# Designing a minibinder against ribosome-binding factor A

The target is ribosome-binding factor A from Cystobacterineae.

Target sequence: MFQEVSRLFRGELTDPLLEGVSVTSIELTPDGRNARLGFTLPPELAHLGPAPVEEALKRASGFIRSQLAMGLDLKRVPHLRFVYVGVSQESAWDEESEEGGEA

Starting binder: MSRRRRRRARLRIIAVAIIILIEAILARRNGRIPRELRRAIQNPRAFERFFRRHFRRRFGDEVELDEEDEREARRLAQRLRRIIRRILAQ

All structures and effects on binding here are computed predictions, not measurements.

## The first helix

Would I25V+N30S be expected to raise or lower binding, given that binder I25 touches target F63 and binder N30 hydrogen-bonds to the backbone of target E19 and G20? Raise it, most likely, and this candidate becomes the running best. V25 adds target I64, while S30 loses the hydrogen bonds but stays against E19, which gains a salt bridge to binder R32. Smaller side chains may let the helix settle better.

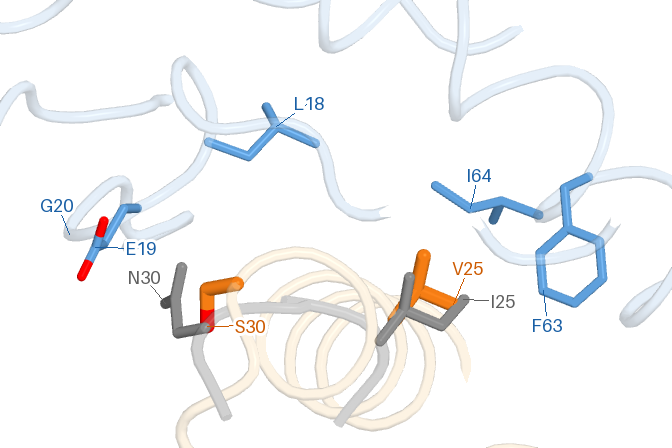
I25V+N30S near target E19, F63 and I64, with old side chains gray, new ones orange and target residues blue. These views use one predicted model apiece and draw its polar contacts as dashes; the discussion ignores those that don't recur across predictions.

Is predicted binding weaker or stronger with I18K+R35M, where I18 lies against target I26, L68 and P78 and R35 has no lasting contact? Much weaker, by prediction. The binder shifts, and K18 sits among target L28, L68, L74 and P78, while M35 stays clear. Burying a charge in this oily patch is the likely cost.

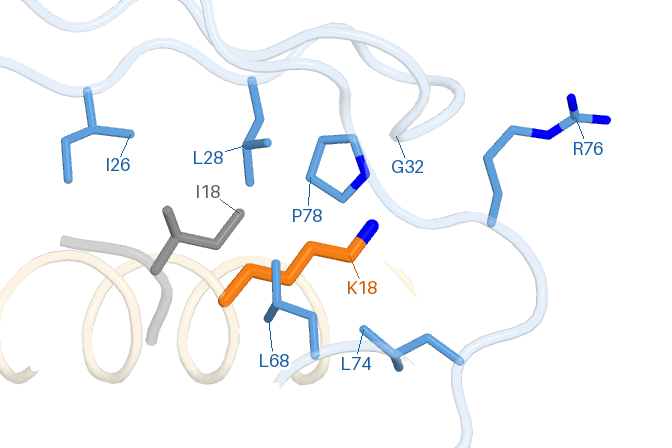
I18K among target I26, L28, L68 and P78.

Is I19S+I87M expected to make a tighter or looser binder, when I19 covers target V23, S25 and I26 and I87 meets target F63? Far looser, as modelled. M87 keeps its partner, but S19 only grazes target I26, so lost nonpolar coverage of that strand probably matters most.

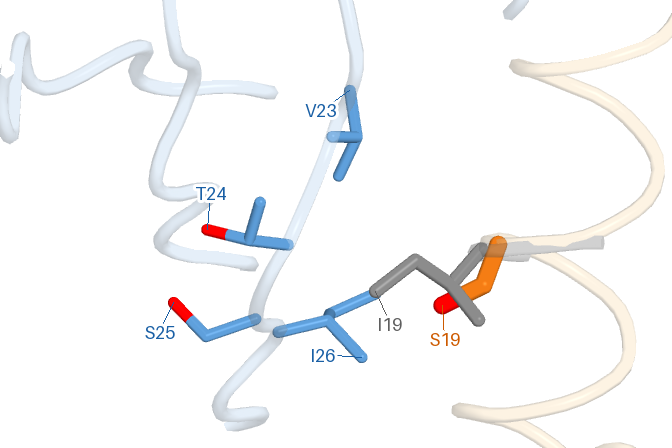
I19S beside target V23, S25 and I26.

Is V25L+L26G likely to make the binder stickier, with V25 resting on target F63 and I64 and L26 on target L18? No, it is predicted to be much less sticky. L25 keeps the same neighbors, but G26 loses contact and the binder shifts. Glycine removes a hydrophobic side chain and tends to loosen helices, either of which could contribute.

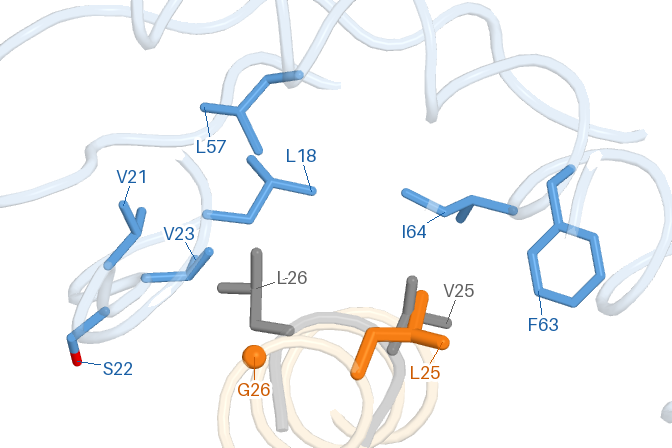
V25L+L26G near target L18, F63 and I64.

## The fourth helix and the interface rim

Is I83V, which trims a side chain touching target Q67, G71 and L72, a gain, a loss or a wash? A predicted gain, and it joins the running best. V83 retains only Q67 and G71, and binder R79 loses a hydrogen bond to G71. These losses do not explain the improvement.

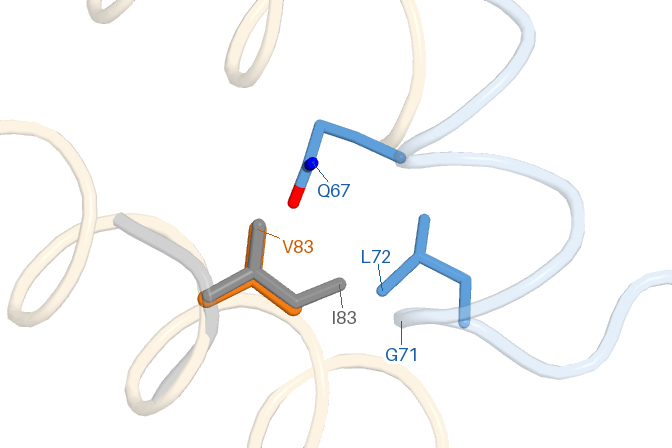
I83V beside target Q67, G71 and L72.

What is the call on E36V, at a residue that just brushes target E96: keep, cut or indifferent? Indifferent; computed binding is flat, and the mutation is left behind. V36 contacts target E96 more fully, but small gains and losses elsewhere may cancel.

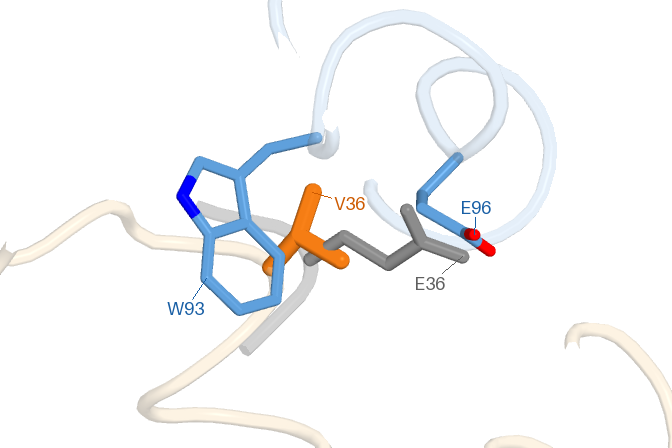
E36V near target W93 and E96, with the old binder laid onto the new pose.

Is S30T+R79F predicted to raise or lower binding, given that S30 touches target E19 and R79 touches target L72 and salt-bridges to target D73? Lower it, most likely. T30 adds target L18, while F79 moves to target M70 and G71 and gives up the salt bridge. Either mutation could be responsible.

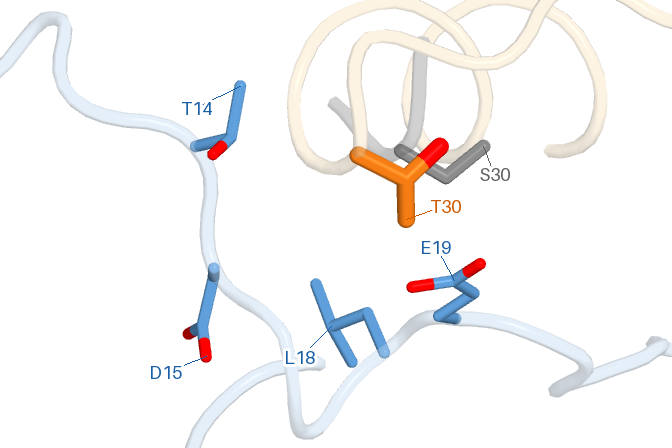
S30T beside target L18 and E19.

## The central patch and its surroundings

Is computed binding weaker or stronger with I22D+L76E, where I22 nestles among target V23, L37 and I64 and L76 meets target L72? Far weaker, by prediction, and the binder can no longer be placed reliably. Both mutations put negative charge against hydrophobic surface, where shedding water would probably go uncompensated.

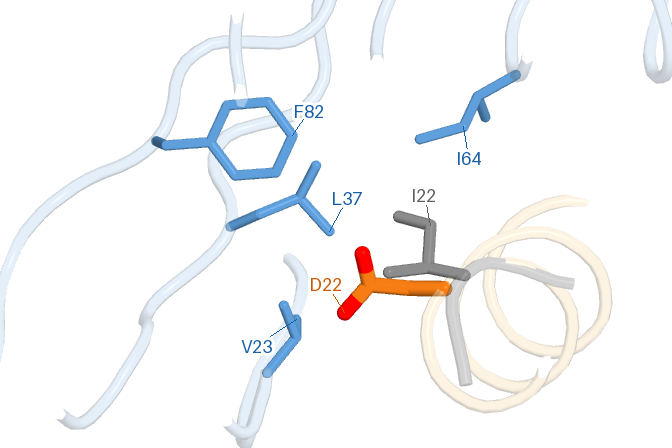
I22D laid onto the earlier design's pose, near target V23, L37, I64 and F82.

Is the binder modelled as tighter or looser with D69T, at a position without lasting target contact? Neither; predicted affinity matches the running best, which keeps D69. Threonine also stays away from the target.

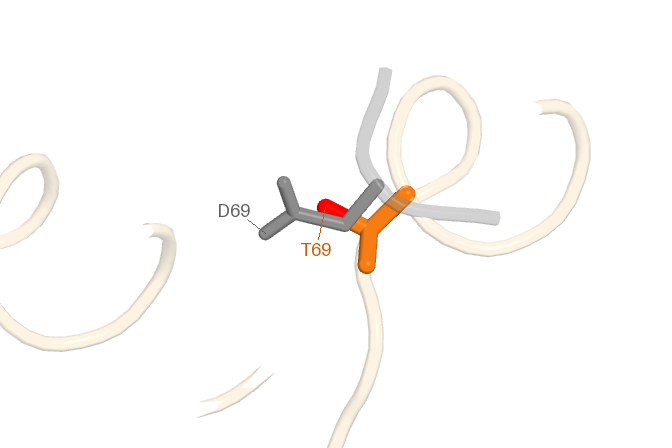
D69T, with no target residue close enough to draw.

Is E36Y+I87S likely to add stickiness, when E36 skims target E96 and I87 leans on target F63? No, the binder is expected to be less sticky. Y36 finds no stable partner, and S87 only grazes target R10. Since binder position 36 tolerates valine, losing the hydrophobic contact with F63 seems the likelier cause.

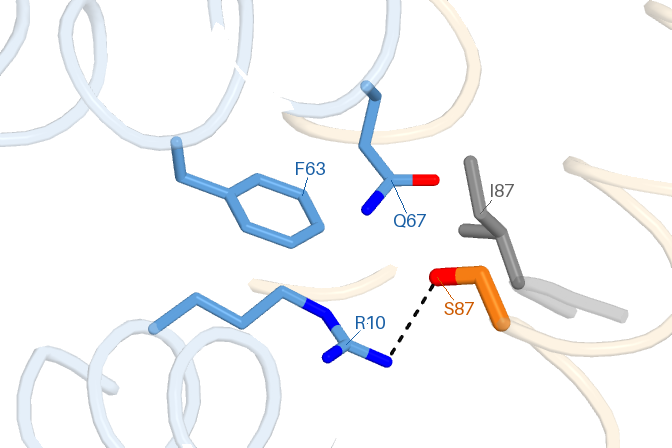
I87S near target R10, F63 and Q67.

Is I19L, at the residue covering target V23, S25 and I26, a gain, a loss or a wash? A computed wash, so I19 stays. Leucine drops S25 but holds V23 and I26, suggesting that those nonpolar partners matter more.

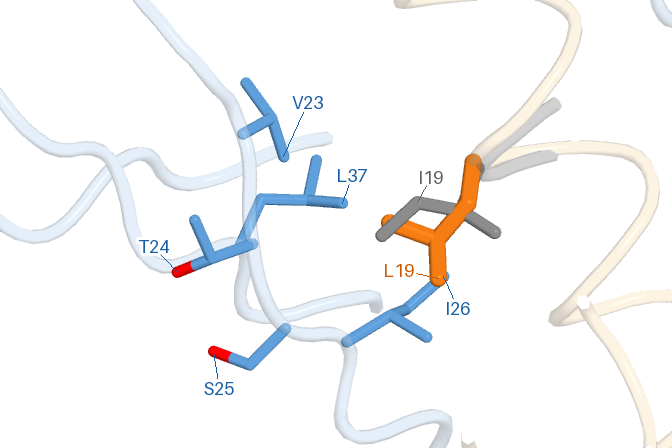
I19L beside target V23, S25 and I26.

Is R79D+R86K one to keep or cut, given that R79 engages target L72 and D73 and R86 brushes target Q67? Indifferent; predicted binding is flat, and neither is adopted. D79 only skims target G71 and L72, and K86 loses contact. The salt bridge to target D73 looks dispensable, so its loss alone probably does not explain S30T+R79F.

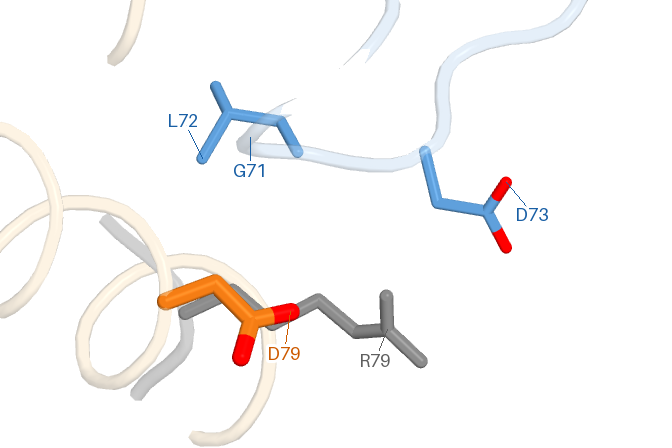
R79D near target G71, L72 and D73.

## Along the first helix's binding face

Would I18Y+I19F be expected to raise or lower binding, with I18 against target I26, L68 and P78 and I19 over target V23, S25 and I26? Lower it sharply, by prediction. Both rings reach additional residues, and Y18 hydrogen-bonds to the backbone of target R76. More contact need not mean better fit: one or both rings may be too bulky.

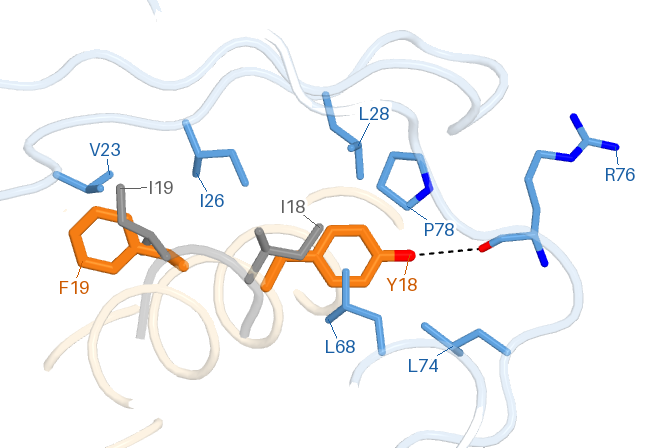
I18Y+I19F among target V23, I26, L68, R76 and P78.

Is predicted binding weaker or stronger with I18M+R29T, where I18 fills that same patch and R29 touches target L18 and shares a backbone hydrogen bond with target D15? Much weaker, as modelled. Those contacts persist and T29 adds target L8, though binder I14 loses target L28. The contacts explain little, but every candidate replacing I18 fares badly, hinting that its branched shape matters.

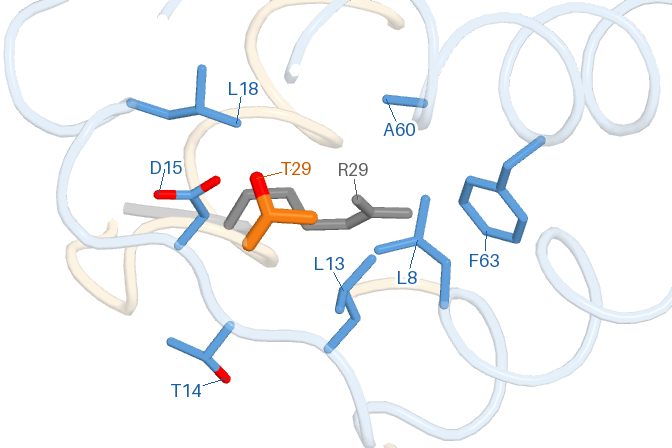
R29T near target L8, D15 and L18.

Is I22T+L26I expected to give a tighter or looser binder, when I22 contacts target V23, L37 and I64 and L26 contacts target L18? Tighter, by prediction, and both enter the running best. T22 trades target V23 for F82, binder I26 reaches target V21 and L57, and binder E23 gains hydrogen bonds to target S22 and V23. Unlike aspartate, threonine is uncharged and branched like isoleucine, which may suit the site, though neither mutation is tested alone.

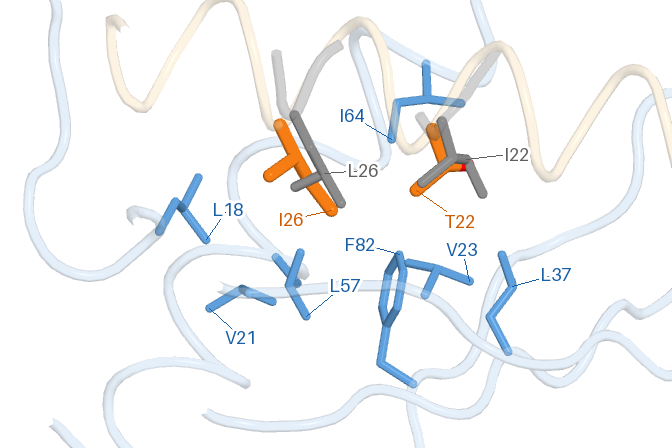
I22T+L26I among target V21, L37, L57, I64 and F82.

Is L11N likely to make the binder stickier, given that L11 rests on target L28 and P30? No, predicted binding is about unchanged, so L11 stays. N11 keeps L28 and hydrogen-bonds to the P30 backbone, perhaps offsetting lost nonpolar contact.

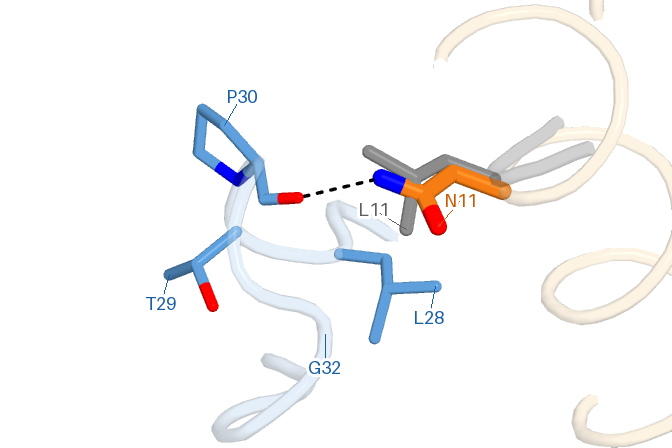
L11N beside target L28 and P30.

Is L11N+I19L a gain, a loss or a wash, with L11 on target L28 and P30 and I19 on target V23, S25 and I26? A predicted wash, and neither is adopted. N11 repeats its hydrogen bond, while L19 holds the strand and adds target W93. The mutations appear as neutral together as apart.

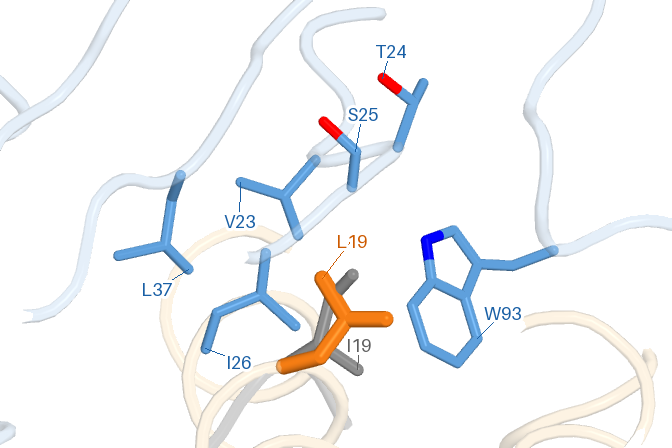
I19L near target V23, I26 and W93.

## The whole interface

The best design carries I22T+I25V+L26I+N30S+I83V and is predicted to bind far better than the start, with a confidently modelled interface.

Final binder: MSRRRRRRARLRIIAVAIIILTEAVIARRSGRIPRELRRAIQNPRAFERFFRRHFRRRFGDEVELDEEDEREARRLAQRLRRVIRRILAQ

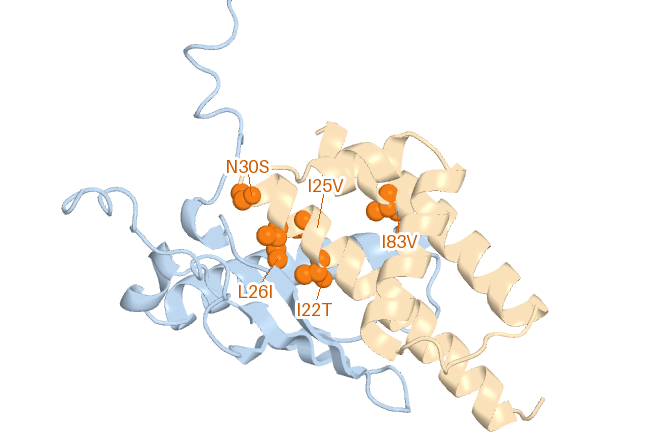
The final complex, with the target pale blue, the binder pale orange and mutated side chains as orange spheres.

The predictions favor a largely aliphatic first helix on the binder: isoleucine at 18 against target I26, L68 and P78, and isoleucine or leucine at 19 over the target strand. Further along, they favor compact, branched binder residues T22, V25 and I26, together with S30, all introduced in pairs. Binder E23, R29 and R32 supply polar contacts around them. On the fourth helix, the predictions favor valine at 83 and a hydrophobic residue at 87 facing target F63.

Binder positions 11, 36, 69, 79 and 86 each tolerate at least one substitution. Judging from paired mutations, the predictions disfavor charge at binder 18 or 22, methionine at 18, aromatic rings at 18 and 19, serine at 19 or 87, and glycine at 26.